# Variants of a minibinder against the regulatory protein RecX

The target, RecX from Bacteroidales (possibly one domain of it): MKKELSPEEALYRAAALCSTAERCKSEIEEKLSRWGISASETHRIVDRLEQEKYIDESRYCRSFVNDKIRFDHWGRIKITAALRQKKINNEHIQAALSQIDEGYYRTLLQEILTKKRSSLGNEESPANRAKLARFAISRGFEPGLVFTLLDTTCNRNLYDDQPST

The starting binder, 70 residues long: MKVDEKALKELAKKVGISESFFDMFFSVTKEYFPDNPEMLQKQVLAYFKNFVGNNEKLRKEIKKYEKKLQ

Here is the predicted structure of the unmutated complex.
Amino acid sequence: MKKELSPEEALYRAAALCSTAERCKSEIEEKLSRWGISASETHRIVDRLEQEKYIDESRYCRSFVNDKIRFDHWGRIKITAALRQKKINNEHIQAALSQIDEGYYRTLLQEILTKKRSSLGNEESPANRAKLARFAISRGFEPGLVFTLLDTTCNRNLYDDQPST
Amino acid sequence: MKVDEKALKELAKKVGISESFFDMFFSVTKEYFPDNPEMLQKQVLAYFKNFVGNNEKLRKEIKKYEKKLQ
Repeated sequence: MKKELSPEEALYRAAALCSTAERCKSEIEEKLSRWGISASETHRIVDRLEQEKYIDESRYCRSFVNDKIRFDHWGRIKITAALRQKKINNEHIQAALSQIDEGYYRTLLQEILTKKRSSLGNEESPANRAKLARFAISRGFEPGLVFTLLDTTCNRNLYDDQPST
Repeated sequence: MKVDEKALKELAKKVGISESFFDMFFSVTKEYFPDNPEMLQKQVLAYFKNFVGNNEKLRKEIKKYEKKLQ
């Protein structure tokens, strides 16, 4: 039933979508394609939306990163993967990630590990340490940081099987 | 590029990381990055740097290894 929208009507409708929430280029491109807009007209509409600040992928990335860390407790690796799936330039992604307060990020990861350890019964064991690591890594936290925090958080009176120098 | 697990294990021993803990760390990390040797190596070296902290002698061992990678 729905006919193809004119390019002018499509631009107006896309701008209205951007007013309801932050949108990236790929989200709007998908909508325009579903509305039957040609690739060349899609390019023009997206460029216009960006020129008029309806779309700003730097702003999108900063909002996305802040939301995922503060409310969904994602690590940087998962955030990066999600933004790459949205076809966002790596430059924008890295700039937004660089604005993360490293102290806050480490504290969040520590809280996540502490809560997970409690659900495992708080017993220090190699098996539980591996479960904690997998849990945090699956949420997108860097393995190097995860294992660093596991050494300092879980290493009470537990001795490894090899002496250190 | 290919990750030299044996060389990294020897470096782990030099900086004081137990063999069993290194094996667990490497195995778990590789599970999540099976086709990304650059990420795997980056995460291993990041862990080593955090482990040794401000120990200048051990930091030099890590830097020697990093220079050989270039």

All structures and binding changes described here were computed, not measured.

The site was a mostly helical face of the target, where Ile137, Pro143 and Phe147 offered nonpolar surface alongside the charged Arg129, Arg134 and Asp151. The binder's second helix met it with Phe21, Met24, Phe25, Val28, Thr29, Glu31 and Tyr32. A loop supplied Phe33, and the third helix added Gln43, Tyr47 and Asn50. Each mutation was made on the best design so far.

## Ser18 to Asn

Mutating Ser18 to Asn gave a binder predicted to be tighter than the starting design. Neither loop residue touched the target steadily, so any effect was probably indirect. Elsewhere, binder Phe21 gained contact with target Leu150, and binder Met24 with target Pro126. Asn18 was carried forward.

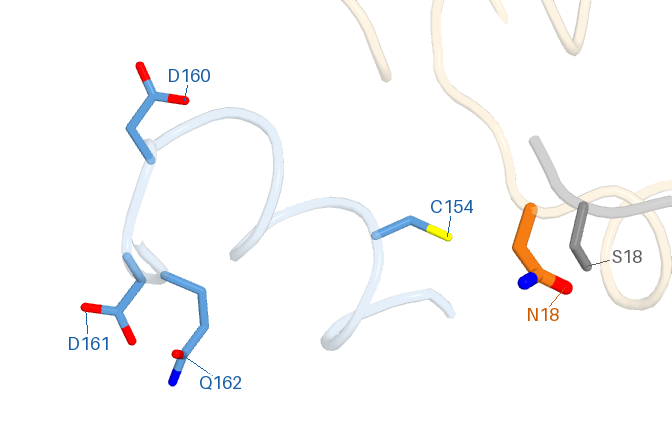
Ser18 to Asn, with the old side chain gray, the new one orange, and target Cys154, Asp160, Asp161 and Gln162 blue. Here and below, any dashes link polar atoms that lie close in one sampled model; the text follows the consensus of the predictions, so the two can differ.

## Tyr47 to Arg

The Tyr47 to Arg variant was dropped, with far worse predicted binding. Tyrosine had lain against target Gly144, Phe147, Thr148 and Asp151, hydrogen bonding to the last. Although arginine can pair with aspartate, this design had no reliable binding mode, suggesting that charge could not replace the ring.

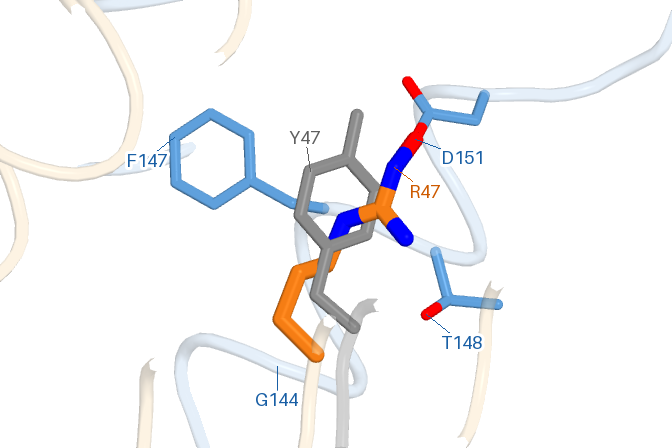
Tyr47 to Arg, beside target Gly144, Phe147, Thr148 and Asp151.

## Tyr47 to Trp

The Tyr47 to Trp mutant looked like a large step backward in predicted affinity, and its placement was uncertain. Tryptophan is aromatic too, but its larger ring probably could not reproduce tyrosine's fit against target Phe147 or the hydroxyl's bond to Asp151.

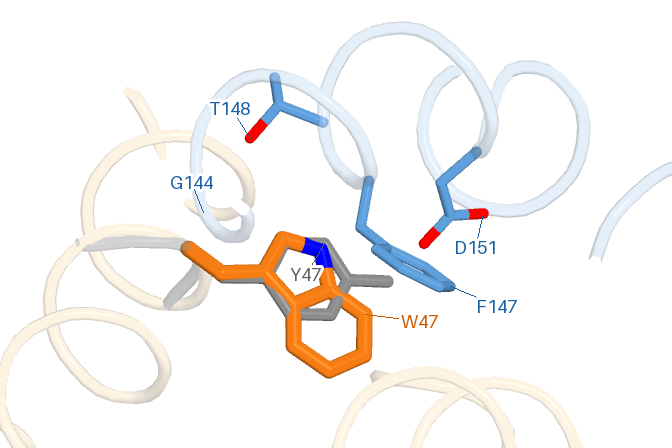
Tyr47 to Trp, laid onto the earlier pose near target Phe147, Thr148 and Asp151.

## Tyr47 to Thr

With Tyr47 mutated to Thr, the complex was expected to be far less stable, and no dependable arrangement emerged. Threonine retained a hydroxyl but was presumably too short to reach target Asp151 or cover Phe147.

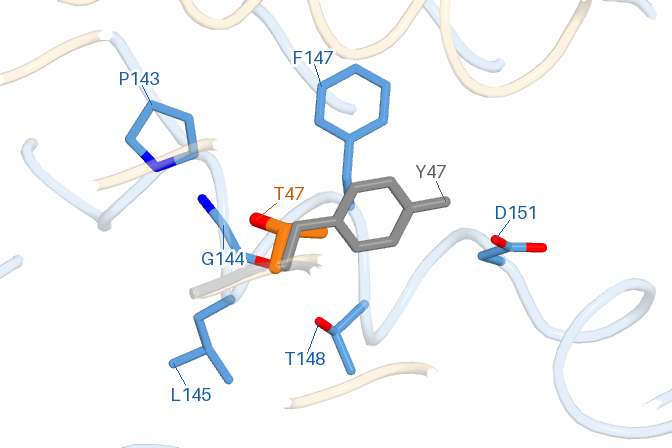
Tyr47 to Thr, laid onto the earlier pose near target Gly144, Phe147 and Asp151.

## Ile17 to Trp

Ile17 to Trp rendered the modelled binder far less sticky, with no trustworthy position on the target. Ile17 lay in a loop without steady target contacts, so lost contacts did not explain this. The bulky ring may have disturbed the binder's own structure.

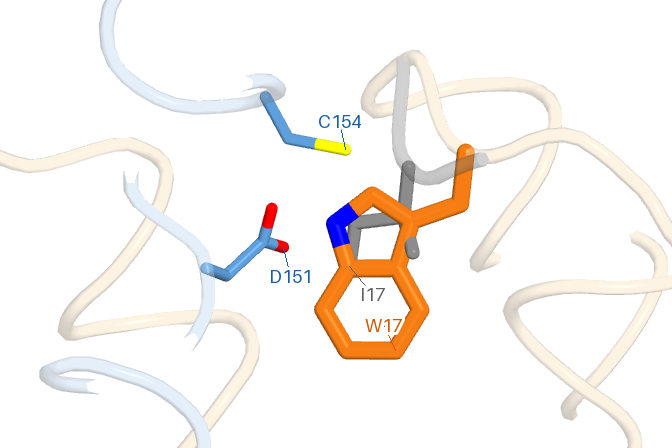
Ile17 to Trp, laid onto the earlier pose near target Asp151 and Cys154.

## Asn50 to Asp

For Asn50 to Asp, computed affinity fell far below that of the best design so far. Asparagine had rested on target Thr148, whereas the mutant could not be placed reliably. The two side chains are similar in size, which pointed to the new negative charge, perhaps repelled by target Asp151.

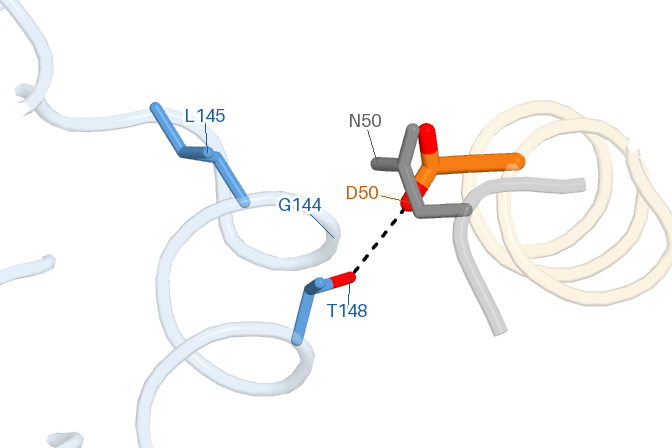
Asn50 to Asp, beside target Gly144, Leu145 and Thr148.

## Tyr47 to Lys

Tyr47 to Lys was predicted to make a far looser binder, and left the bound geometry in doubt. Like the other replacements here, lysine lacked the combination that seemed to matter: a flat ring against target Phe147 and Thr148, with a hydroxyl positioned for Asp151.

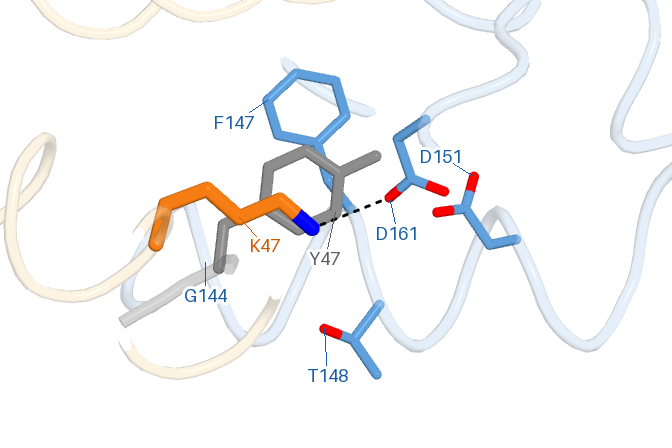
Tyr47 to Lys, beside target Gly144, Phe147, Thr148 and Asp151.

## Tyr32 to Phe

The Tyr32 to Phe variant was set aside for worse predicted binding. Tyrosine had touched target Arg134, Ile137 and Ser138 and hydrogen bonded to the Arg134 backbone. The mutant sat differently, its phenylalanine meeting target Ile77, Lys78, Ala81 and Gly140. The missing hydroxyl had probably helped fix the binder's orientation.

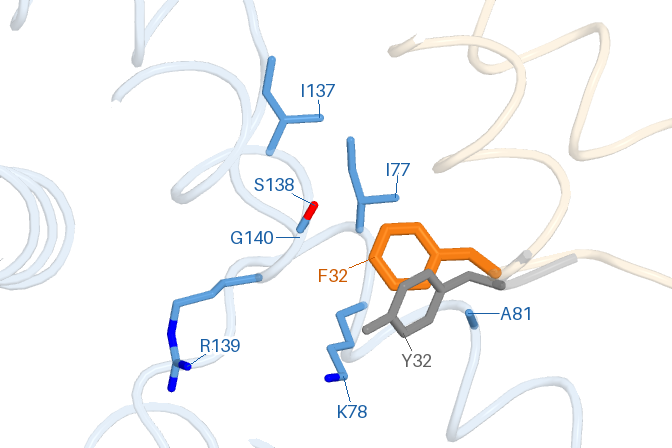
Tyr32 to Phe near target Ile77, Lys78, Ala81 and Gly140, with the old binder laid onto the new pose.

## Thr29 to Ile

The Thr29 to Ile mutant looked like a major setback in computed binding. Threonine had nestled against target Pro143, while isoleucine gave no credible complex. Both branch near the backbone, so the added bulk or lost hydroxyl was the likelier cause.

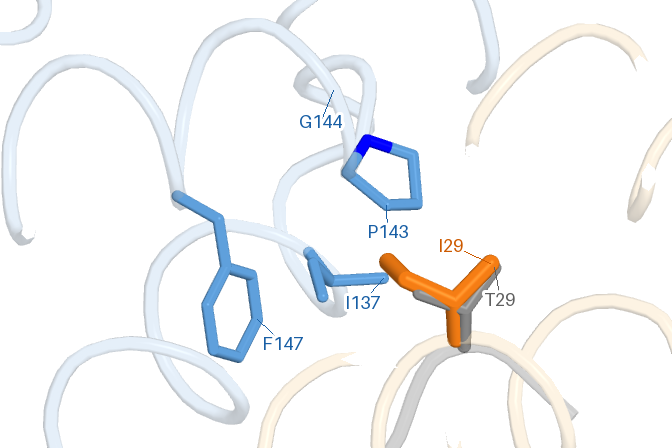
Thr29 to Ile, laid onto the earlier pose near target Ile137, Pro143 and Phe147.

## Val28 to Ile

With Val28 mutated to Ile, the complex was expected to be more stable. Isoleucine kept valine's contacts with target Arg134 and Phe147 and also reached Ala130. Its extra carbon plausibly filled spare room beside that small residue, burying more nonpolar surface. Ile28 joined Asn18 in the best design so far.

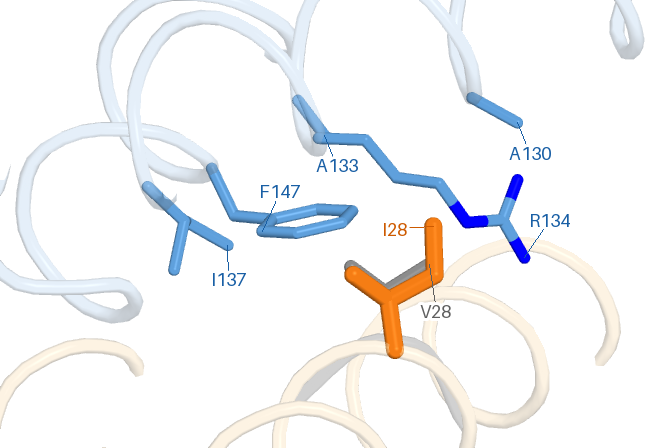
Val28 to Ile, beside target Ala130, Arg134 and Phe147.

## Thr29 to Leu

Thr29 to Leu left the modelled binder far less sticky than the new best design. No reliable arrangement replaced threonine's contact with target Pro143. Moving the branch outward served no better than isoleucine had, consistent with a need for small size or polarity.

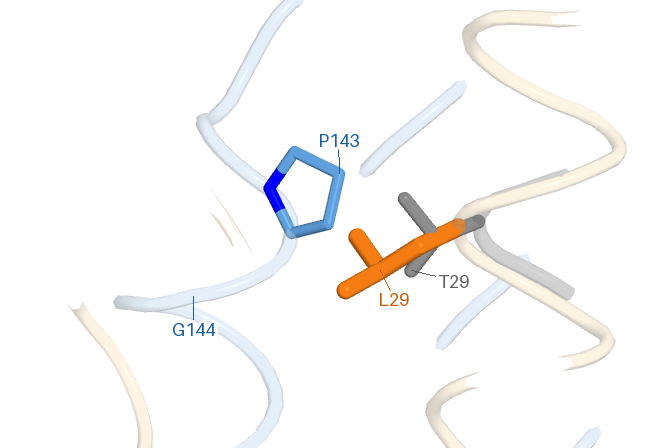
Thr29 to Leu, laid onto the earlier pose near target Pro143 and Gly144.

## Phe25 to Ser

For Phe25 to Ser, predicted affinity was greatly lowered. The phenyl ring had spanned target Pro143 and Phe147, but serine touched only Pro143, and the binder shifted. A small polar group apparently could not cover this hydrophobic patch.

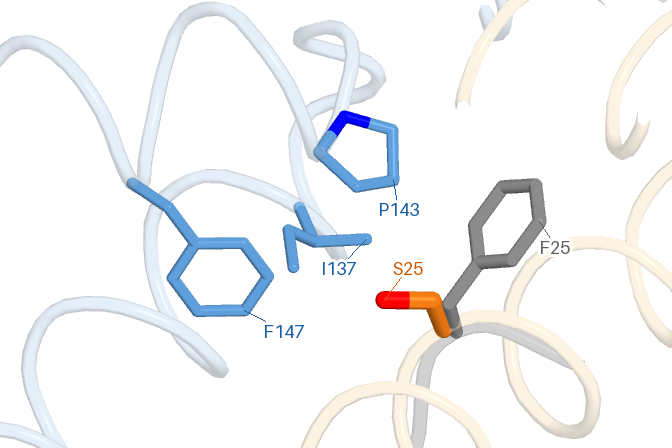
Phe25 to Ser near target Ile137, Pro143 and Phe147, with the old binder laid onto the new pose.

## Thr29 to Met

Thr29 to Met was predicted to loosen binding. The binder adopted another position, with methionine on target Ile77 instead of Pro143. Flexibility may explain why methionine cost less than isoleucine or leucine, although all three were larger than threonine and lacked its hydroxyl.

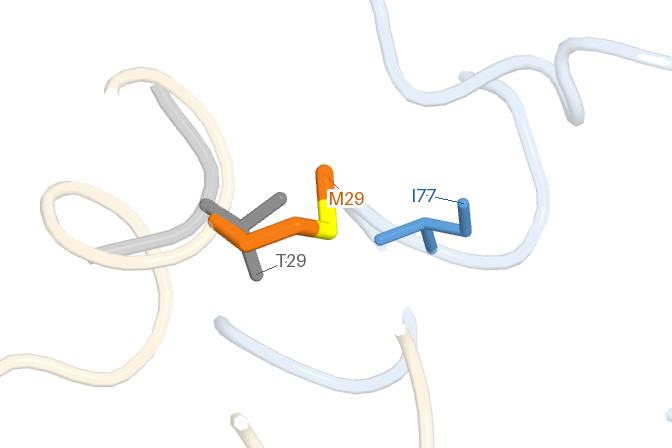
Thr29 to Met near target Ile77, with the old binder laid onto the new pose.

## Gln43 to Phe

The Gln43 to Phe variant was discarded, its computed binding far worse. Glutamine had lain along target Glu142 and Pro143 and hydrogen bonded to the Gly144 backbone. A phenyl ring cannot make that bond, which may be why no convincing complex emerged.

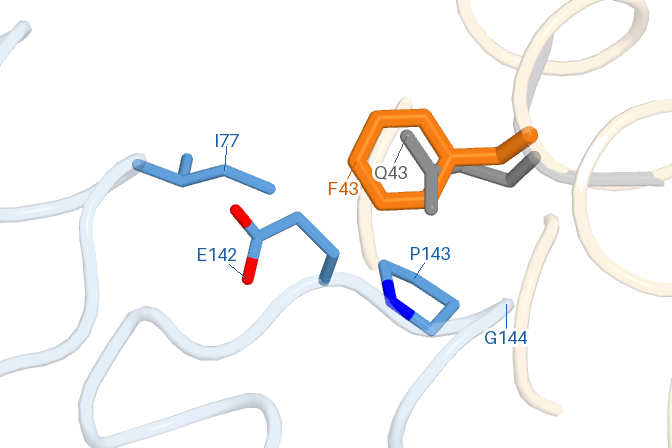
Gln43 to Phe, laid onto the earlier pose near target Glu142, Pro143 and Gly144.

## Phe33 to Pro

The Phe33 to Pro mutant looked like a large loss in predicted affinity. Phenylalanine had reached target Ile77 and Pro143, whereas proline made no lasting contact. Binder Met24 also lost target Pro126, and binder Tyr32 lost its packing and hydrogen bond with target Arg134. Proline may have reshaped the loop and displaced the adjoining helix.

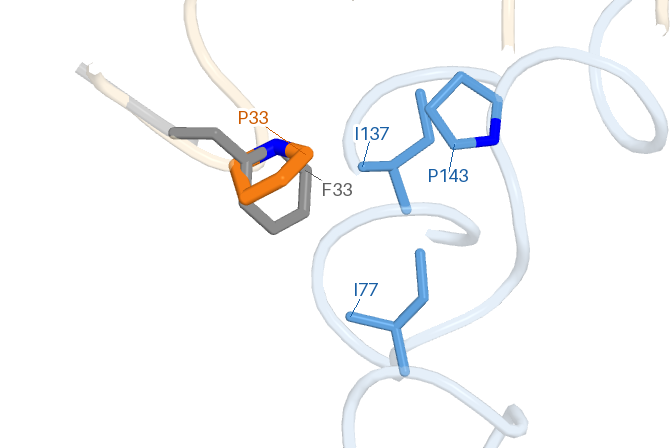
Phe33 to Pro, beside target Ile77, Ile137 and Pro143.

## Phe21 to Lys

With Phe21 mutated to Lys, the complex was expected to be far more stable. Phenylalanine had touched target Arg129, Phe147, Leu150 and Asp151, and lysine exchanged all of this for a salt bridge with Asp151. A complementary charge apparently suited that carboxylate better than a nonpolar ring did.

Elsewhere, binder Phe25 gained contact with target Gly144, and binder Tyr47 gained packing against target Asp151 while binder Phe51 lost it. Lys21 was carried forward with Asn18 and Ile28.

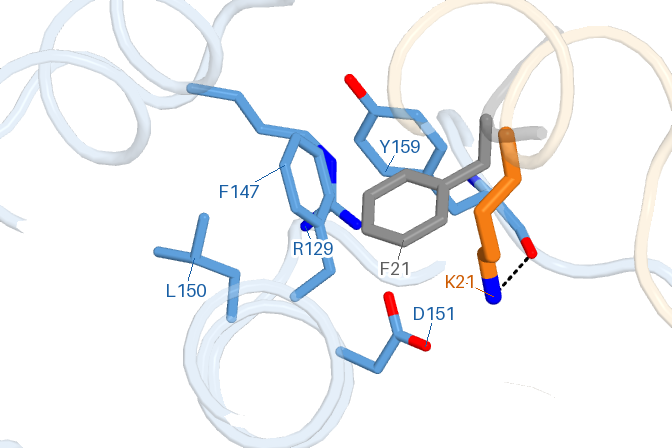
Phe21 to Lys, beside target Arg129, Phe147, Leu150 and Asp151.

## Ile17 to Val

Ile17 to Val left the modelled binder about as sticky as the best design so far. Neither residue held a steady target contact, and the loop seemed to accept a small trim more readily than tryptophan's bulk. Ile17 stayed.

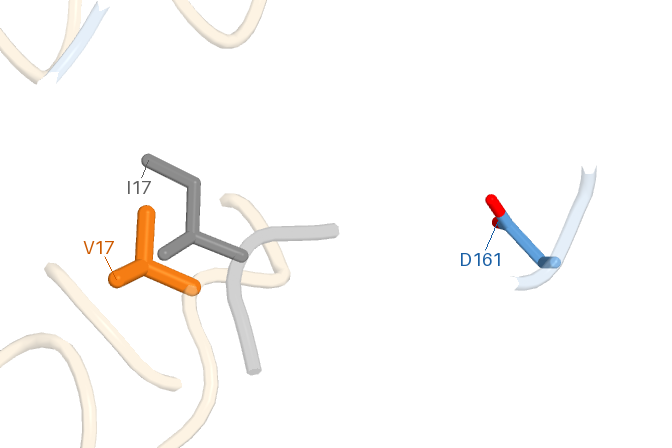
Ile17 to Val, shown with target Asp161.

## Asn18 to Ser

For Asn18 to Ser, a return to the starting residue, predicted affinity was essentially unchanged. Again, neither side chain engaged the target consistently. Asn18 was retained, although its earlier advantage was not evident with Lys21 and Ile28 present.

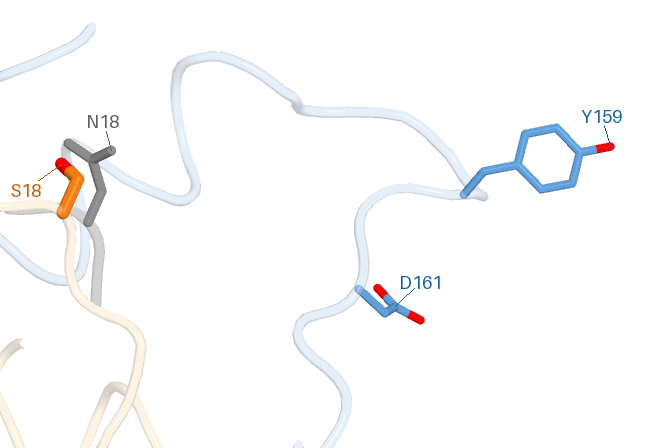
Asn18 to Ser, shown with target Tyr159 and Asp161.

## Asn50 to Ser

Asn50 to Ser was predicted to make the binder neither appreciably tighter nor looser. Serine still touched target Thr148 but lacked the hydrogen bond that asparagine made to it in the best design so far, suggesting that this bond contributed little. Asn50 stayed.

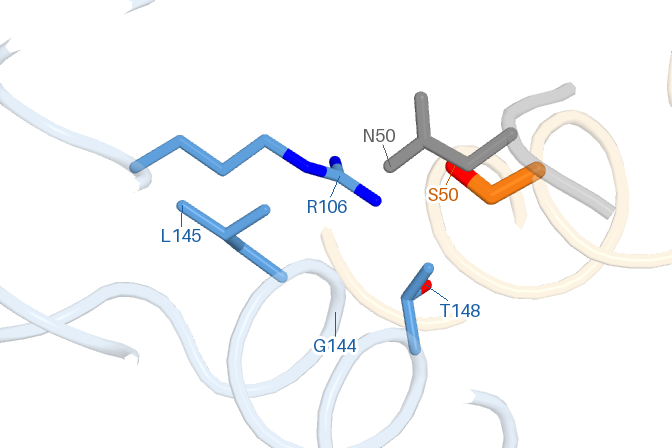
Asn50 to Ser, beside target Gly144, Leu145 and Thr148.

## What the target wanted from a binder

The best design overall: MKVDEKALKELAKKVGINESKFDMFFSITKEYFPDNPEMLQKQVLAYFKNFVGNNEKLRKEIKKYEKKLQ

It combined Ser18 to Asn, Phe21 to Lys and Val28 to Ile. Its predicted binding was far better than that of the start, and its interface was modelled with confidence.

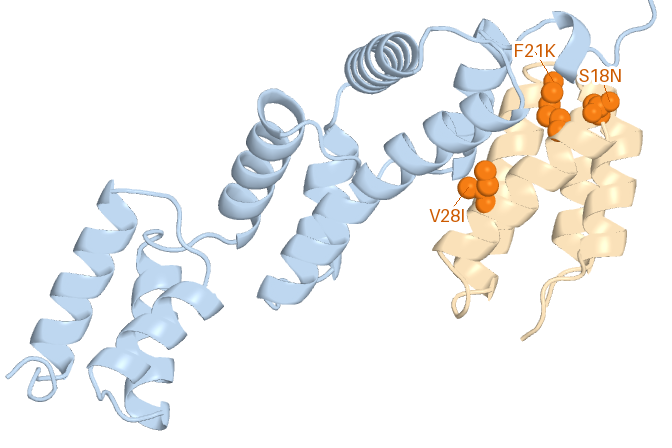
The final complex, with the target pale blue, the binder pale orange and the side chains that differ from the start as orange spheres.

The predictions favored a hydrophobic center, with binder Phe25 over target Pro143 and Phe147, binder Phe33 against target Ile77 and Pro143, and binder Ile28 reaching target Ala130. Around it they favored well-placed polar groups: binder Lys21 and Tyr47 for target Asp151, and binder Tyr32 and Gln43 for the target backbone at Arg134 and Gly144, respectively. Binder Met24 added packing and Glu31 formed a salt bridge with target Arg134, though neither was varied.

Within the binder, the predictions tolerated valine at 17 and serine at 18 or 50. They disfavored larger nonpolar replacements for Thr29, great bulk at 17, negative charge at 50, loss of the rings at 25 and 33, and every tested substitute for Tyr32, Gln43 or Tyr47.